Side-chain changes in a minibinder against the toxin Doc

The starting design is an 82-residue helical minibinder that lays its first helix across the toxin Doc from the PVC group of bacteria. Every structure and outcome here comes from computation, with nothing measured in a lab.

Target sequence: MKEPRWITPAVIHAMHEELLARFGGLSGVRDEGMLASALGSPKKSFAYKGSSLYEQAADYAVGIVKNHPFVDGNKRTGFMAAYVFLLANGKNFSTTEEAVVLQTLSLAAGEISGAEYALWLEDSCE

Starting design: HKLTIRSFYLIMKLLALMDRLERSVAEYKASKSEKRKEELLAQIEETVNEILALIAGKSEELKRAIIKVVKKILAKLGEPNQ

The predicted pose of the binder on its target:
């Protein structure tokens, strides 16, 4: 299994700052340890379980959306991390704007699991 | 449909407004200043109006889902602080 291109700390910070600059919100990292964990979790899932790209993308989203490493913008950044990861690894994400909002809010509320989010990501890629 | 730049705008703006609403409600509950609470209630009302305007032309499924979440967030105003 080919090792995917991972999101780096530099990329996640740039992504977060851009989303705040364009759409508003409070800057800052709330918990550096949680951010490091969110970036490491998909790598561990790959190494130990042979997880799919979609499960790894969902691991990014879970680690950011649910664990709140940032002061603000965790939902936006969590989805964007999953999206950018899939694109960087050759997947073409295609779905409705409404599905993105509904699925990400449901993940944040604990109404769907990371596994269910991964299935939705997979169904949304070509 | 593939996502477009406009689709990213709607997604990111709506999620940002939802975050702002949650933050404003949390700050209201934590504040001891009646003047600050009045300011926060005005900000909460404005944020709700922005959310409603943003979803006005969207599907009934999206509207119901967003309104449900907004109502859940607003219901916290009547709960005791933890």
């Amino acid at each position: 299994m080919k090792e995917p291109r991972w999101i780096t700390p530099a990329v996640i910070h740039a992504m977060h700052e851009e989303l705040l600059a364009r759409f508003g919100g409070l800057s800052g990292v709330r918990d550096e340890g949680m951010l490091a964990s969110a970036l490491g979790s998909p790598k561990k899932s790959f190494a130990y379980k042979g997880s799919s790209l979609y499960e790894q993308a969902a691991d990014y989203a879970v680690g950011i959306v649910k664990n709140h490493p940032f002061v603000d913008g965790n939902k936006r950044t969590g989805f964007m991390a999953a999206y950018v990861f899939l694109l960087a690894n050759g997947k073409n994400f295609s779905t409705t704007e409404e599905a993105v909002v509904l699925q990400t809010l449901s993940l944040a509320a604990g109404e769907i699991s990371g596994a269910e989010y991964a299935l939705w990501l997979e169904d949304s890629c070509e | 449909h593939k996502l477009t730049i406009r689709s990213f705008y709607l997604i990111m703006k709506l999620l940002a407004l939802m975050d702002r609403l949650e933050r404003s409600v949390a700050e209201y509950k934590a504040s001891k200043s009646e003047k600050r609470k009045e300011e926060l209630l005005a900000q909460i009302e404005e944020t709700v109006n922005e959310i409603l305007a943003l979803i006005a032309g969207k599907s009934e499924e999206l509207k119901r889902a967003i309104i449900k979440v907004v109502k859940k967030i607003l219901a916290k105003l009547g709960e005791p602080n933890q």

Along the binder's first helix, F8, I11, M12, L14 and L15 face a largely nonpolar surface that includes Doc's L19, F23, F79, M80, Y83, V101 and L105. Farther along, the binder's D19, E22 and R23 meet a charged patch formed by Doc's D72, K75 and R76. The binder's N-terminal tail runs beside the target loop at F93 to T95, while its K58, S59 and third helix sit by Doc's E97, E98 and L102. Each design is compared with the reference, the best design so far, which at first is the starting one.

The first mutation is K2->R, in the binder's tail, where the lysine has a backbone hydrogen bond with Doc's S94. The design ranks about level with the reference and is not kept. The arginine finds no lasting partner, though contacts appear elsewhere, including binder I5 against target R22 and F23. The bond from position 2 seems dispensable.

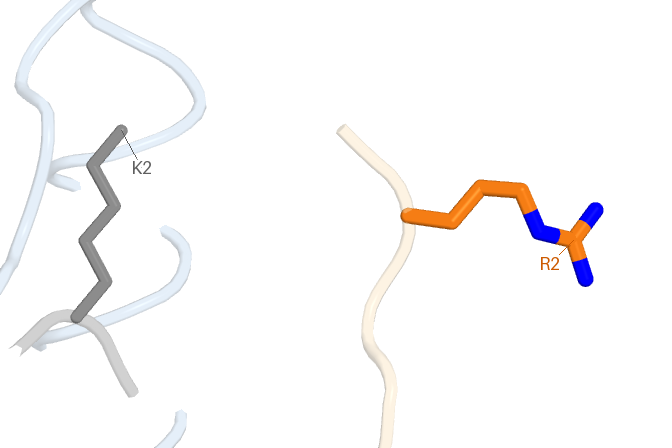
K2->R, with the old binder overlaid on the new pose, the old side chain gray and the new one orange; target residues, blue in close-ups, are too distant to be drawn here. The close-ups each come from a single predicted structure, whose polar contacts are dashed; the text goes by what most predictions agree on, which may be fewer bonds.

M12->Q alters a first-helix methionine that nestles among Doc's L19, F23, R76 and F79. This design is predicted to bind worse, so methionine stays. Glutamine still reaches the target's L19, F23 and R76 but loses F79. Its length is similar, which suggests that a polar amide is a poor substitute for a greasy thioether in this mostly hydrophobic pocket.

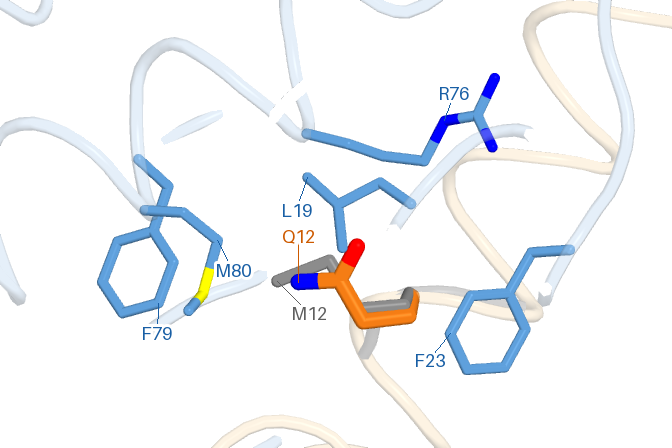
M12->Q among Doc's L19, F23, R76, F79 and M80.

The binder's A16 rests against target F23 and R76, and A16->K puts a long, charged side chain there. The ranking hardly moves, and the reference stands. The lysine lies along Doc's G24 and R76, while binder D19 loses its salt bridge to R76 and binder F8 and I11 pick up Doc's F79. Those gains and losses may roughly cancel.

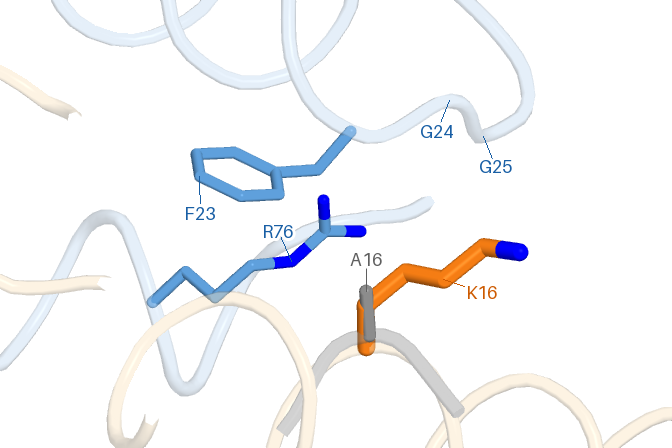
A16->K beside target residues F23, G24, G25 and R76.

F8->L replaces the binder ring that leans on Doc's M80 and Y83. Predicted binding is much the same, and phenylalanine is retained. Leucine touches both of those target residues, so an aromatic ring does not appear essential as long as a hydrophobic side chain can span the site.

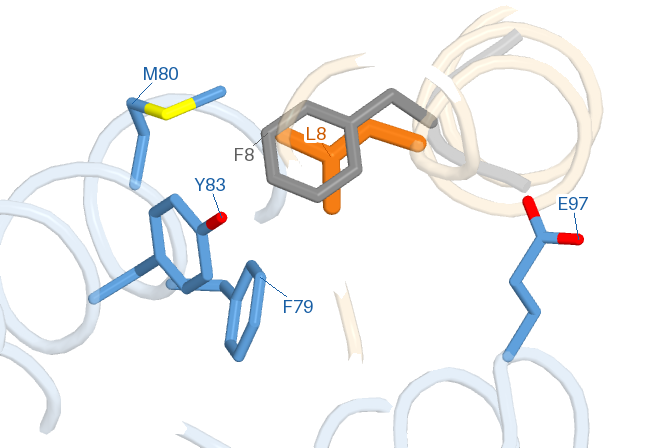
F8->L with Doc's F79, M80, Y83 and E97.

M18->I changes a first-helix residue that only grazes the target's L105. The design ranks higher and becomes the reference. Isoleucine settles properly against L105, with no other change in the contacts. A likely explanation is that its compact, branched shape puts nonpolar bulk where the leucine can meet it, with less flexibility to give up than methionine has.

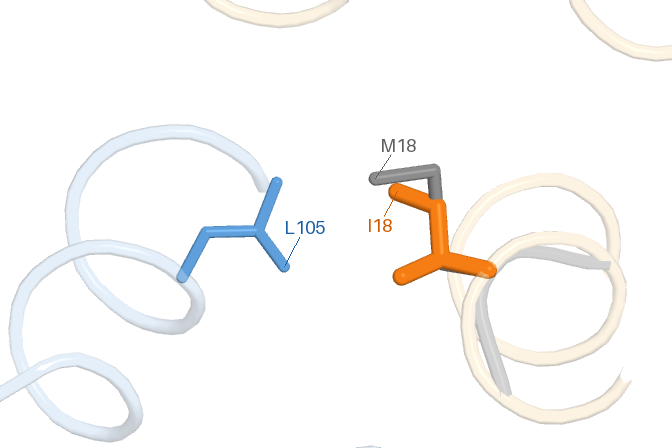
M18->I next to the target's L105.

With I18 carried forward, L3->M changes the tail leucine that lies against Doc's Y83 and F93. It neither helps nor hurts the prediction appreciably, and is set aside. Methionine gives up those side-chain contacts, and its backbone instead hydrogen-bonds to the backbone of target T95. The tail seems to have more than one comparable way to sit.

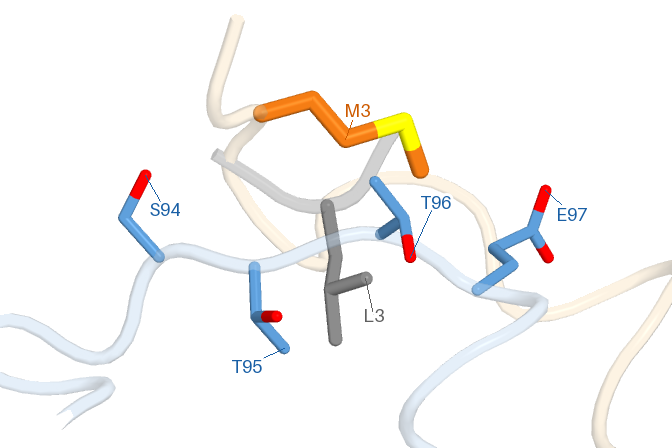
L3->M near Doc's S94, T95, T96 and E97, with the old binder superposed on the new pose.

On the binder's third helix, L62->K replaces a leucine in contact with target E98, V101 and L102. The two designs rank about equally, leaving the reference unchanged. Lysine keeps only E98, and other contacts rearrange: Doc's V101, for example, now meets binder L15 instead of I11. A positive charge near the glutamate might offset the lost hydrophobic contact, though no salt bridge to it appears.

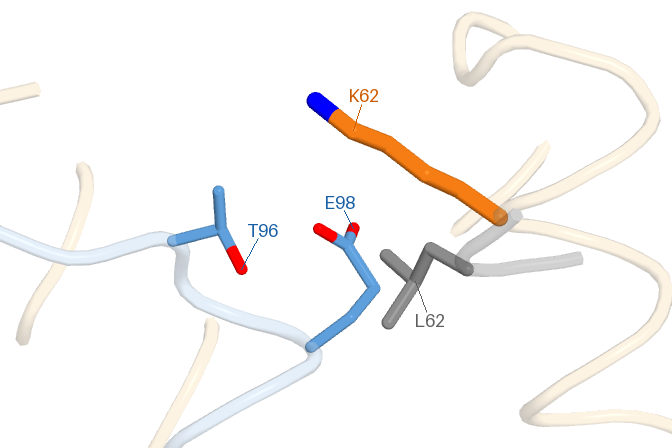
L62->K by target T96 and E98, with the old binder placed on the new pose.

H1->M changes the binder's first residue, which has no stable contact with Doc in the current reference. The result is an equivalent predicted binder, so histidine remains. Methionine reaches target V84 and binder I5 meets target E18, but binder R6 comes close to the like-charged R22 of Doc. Here too, an adaptable tail may simply be trading one arrangement for another.

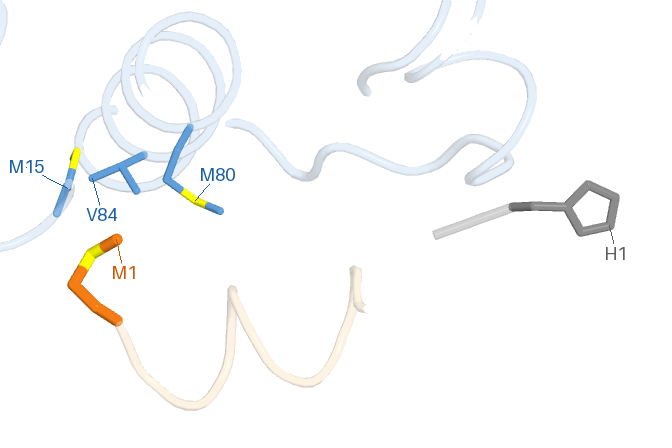
H1->M with Doc's M15, M80 and V84, the old binder overlaid on the new pose.

The binder's E22 forms a salt bridge with Doc's K75, and E22->Y exchanges it for a neutral aromatic residue. This design ranks lower and is dropped. Tyrosine makes no persistent contact with the target, although binder K68 gains a salt bridge to target E111. The cost could come from the lost pairing, the loss of negative charge near a basic patch, or the ring's bulk; this design alone cannot separate them.

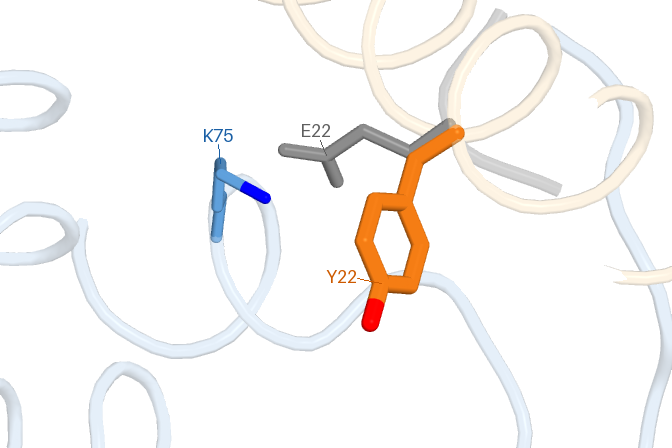
E22->Y and the target's K75.

L62->F returns to the third-helix leucine that covers Doc's E98, V101 and L102. It gives a better predicted binder, and the reference now carries both I18 and F62. Phenylalanine keeps the same target partners. Doc's L102 now touches binder A65 instead of E61, and binder L3 and S7 gain contact with target T96 and E97, respectively. The broader ring probably covers this surface more fully and may seat the rest of the binder more snugly.

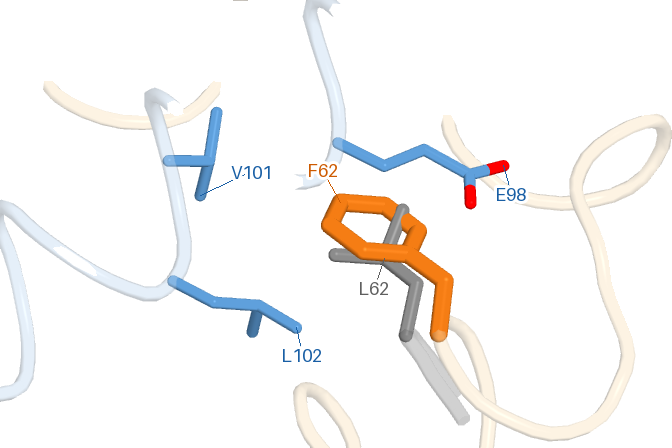
L62->F against Doc's E98, V101 and L102.

M12->A trims the binder methionine lodged among target L19, F23, R76 and F79 to a methyl group. The mutation is expected to hurt binding and is not adopted. Alanine reaches only F23. Binder I11 picks up Doc's F79, but the tail loses contacts with target T95 and T96. Most likely the pocket is left underfilled, and neighboring residues cannot make up for it.

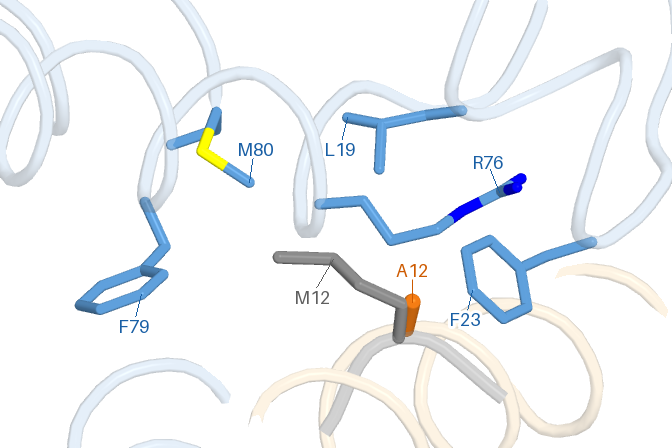
M12->A amid target residues L19, F23, R76, F79 and M80.

M12->D puts an acid at the same position, where methionine contacts Doc's R76 along with L19, F23 and F79. The design ranks below the reference, which keeps M12. Aspartate touches only F23 and forms no salt bridge with the arginine, and the tail again loses contacts with target T95 and T96. Taken together, glutamine, alanine and aspartate suggest that this pocket needs both reach and nonpolar character.

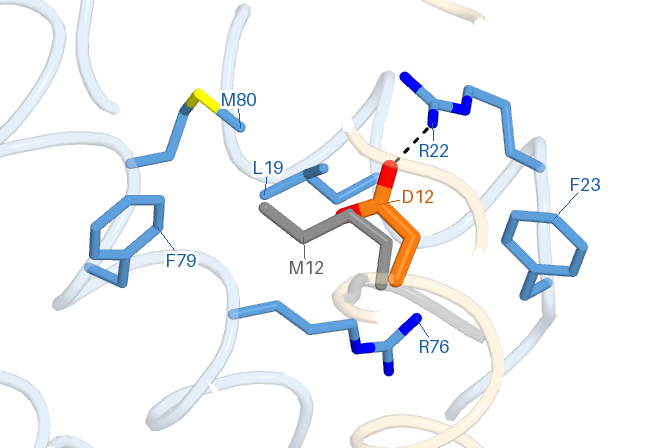
M12->D with Doc's L19, R22, F23, R76, F79 and M80.

In the loop before the binder's third helix, K58->H replaces a lysine that pairs with the charge of target E97. Predicted binding holds steady, and the lysine is left in place. Histidine rests against E97 and hydrogen-bonds to Doc's E98, which plausibly compensates for the missing salt bridge.

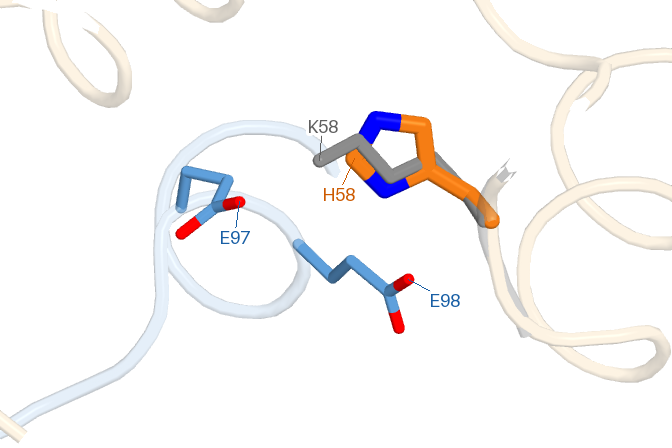
K58->H beside the target's E97 and E98.

L15->D changes a first-helix leucine that lies against Doc's K75, R76 and L105. The outcome is a poorer predicted binder, and it goes no further. Aspartate does form salt bridges with K75 and R76, plus a hydrogen bond to the R76 backbone. However, it loses L105, the pose shifts, and the tail gives up contacts with target T95 and T96. Lysine and arginine have long nonpolar stems, and covering these and L105 is probably worth more than ion pairs that require stripping water from a carboxylate.

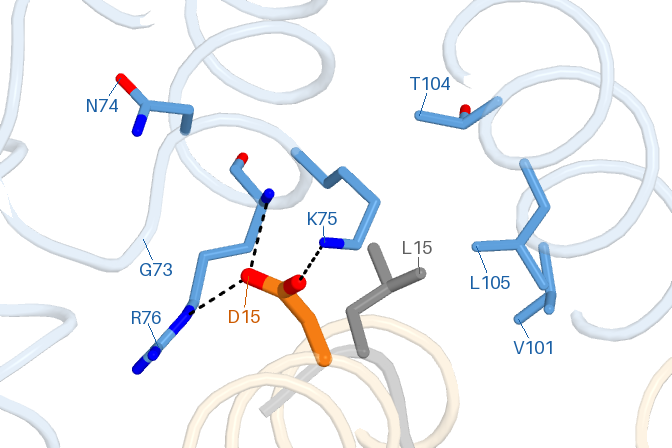
L15->D among target residues including K75, R76, V101, T104 and L105.

K58->G removes the binder side chain that forms the loop's salt bridge to Doc's E97. The design is predicted to bind worse, so K58 stays. Glycine merely brushes target E98, and binder L3 loses touch with target T95, T96 and V100. Since histidine is tolerated here, what seems to matter is a side chain that engages the two glutamates in some way. Glycine may also make the loop floppier.

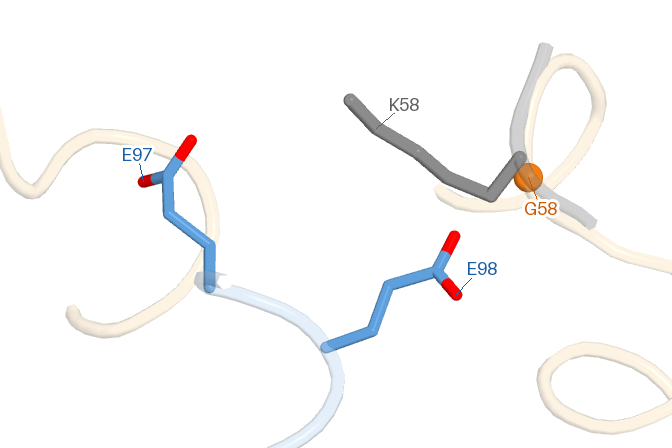
K58->G near Doc's E97 and E98.

E22->D shortens the binder glutamate that pairs with target K75. There is no real change in rank, and the reference is retained. Aspartate has no consistent target contact, so the salt bridge itself appears expendable. Tyrosine loses the same bridge and ranks lower, which points toward charge or size as the difference, though the contacts do not settle it.

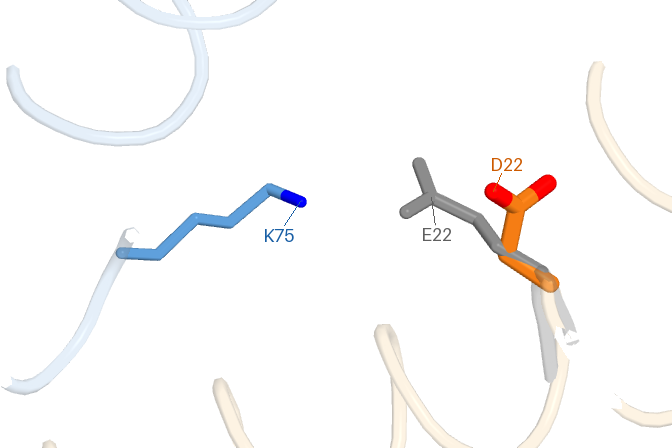
E22->D alongside Doc's K75.

F8->V places a short, branched residue where the binder's phenylalanine meets target M80 and Y83. It ranks lower and is discarded. Valine keeps Y83 but loses M80, while binder S7 loses its hydrogen bond to Doc's E97. Leucine holds both M80 and Y83 without a penalty in the earlier design, so insufficient reach is the likely problem. Valine's weaker preference for helices could add to it.

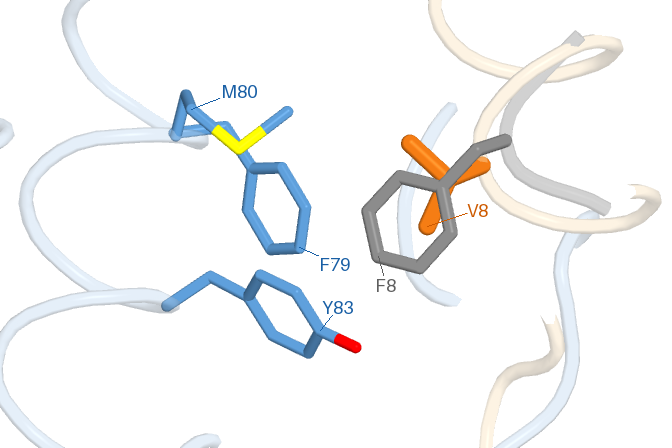
F8->V with the target's F79, M80 and Y83.

L15->F enlarges the binder side chain that sits against Doc's K75, R76 and L105. The design comes out on a par with the reference, and leucine is kept. Phenylalanine preserves those contacts and adds target V101 and T104. The site evidently has room for a larger hydrophobic residue, but touching more of the target does not by itself improve the prediction.

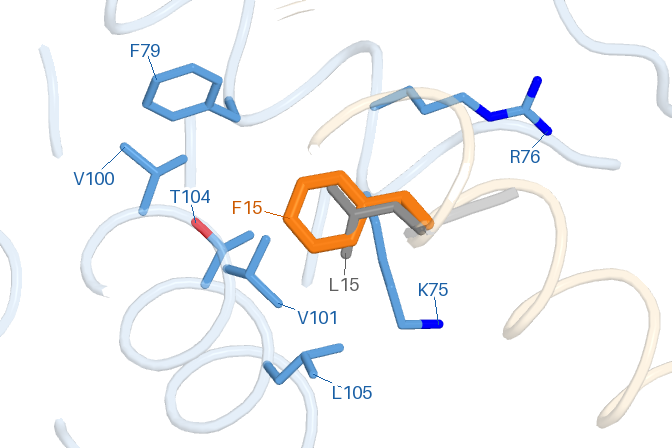
L15->F surrounded by Doc's K75, R76, F79, V100, V101, T104 and L105.

H1->N changes the tip of the binder's tail, which in this reference makes backbone hydrogen bonds with Doc's S94 and T95. The effect on predicted binding is negligible, and the mutation is not carried forward. Asparagine keeps only the main-chain pairing with T95. That bond needs no particular side chain, which may explain the indifference.

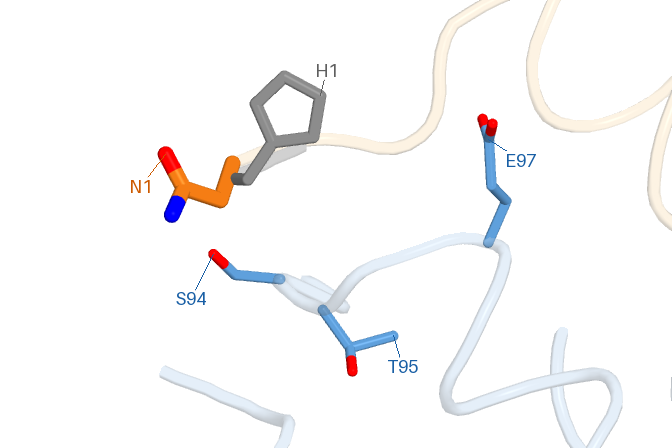
H1->N by target residues S94, T95 and E97.

The best design overall is the starting sequence with M18->I and L62->F. It ranks far higher than the start, and its interface is predicted with confidence.

Final design: HKLTIRSFYLIMKLLALIDRLERSVAEYKASKSEKRKEELLAQIEETVNEILALIAGKSEEFKRAIIKVVKKILAKLGEPNQ

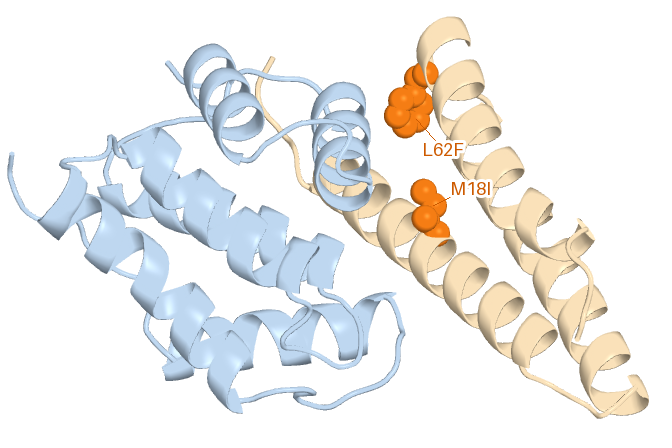
The whole final complex, with Doc in pale blue, the binder in pale orange and the side chains changed from the start, I18 and F62, as orange spheres.

Against this face of Doc, the predictions favor a helix with a well-filled hydrophobic stripe. Binder position 12 wants a long nonpolar side chain for the pocket at target L19, F23, R76 and F79, and methionine outranks every replacement tried. Position 8 needs enough reach for Doc's M80 and Y83, which phenylalanine or leucine supplies, and those same two residues suit position 15. Isoleucine is favored at position 18, against target L105, and phenylalanine at position 62, over target V101 and L102.

Around that core, the predictions favor a side chain at binder position 58 that can engage Doc's E97 or E98, such as lysine or histidine, and accept either acid at position 22. The first three residues and position 16 tolerate the substitutions tried. The changes to avoid are shrinking position 8 to valine, making position 12 small or polar, putting tyrosine at 22 or glycine at 58, and placing an acid at 15, however inviting the target's nearby positive charges look.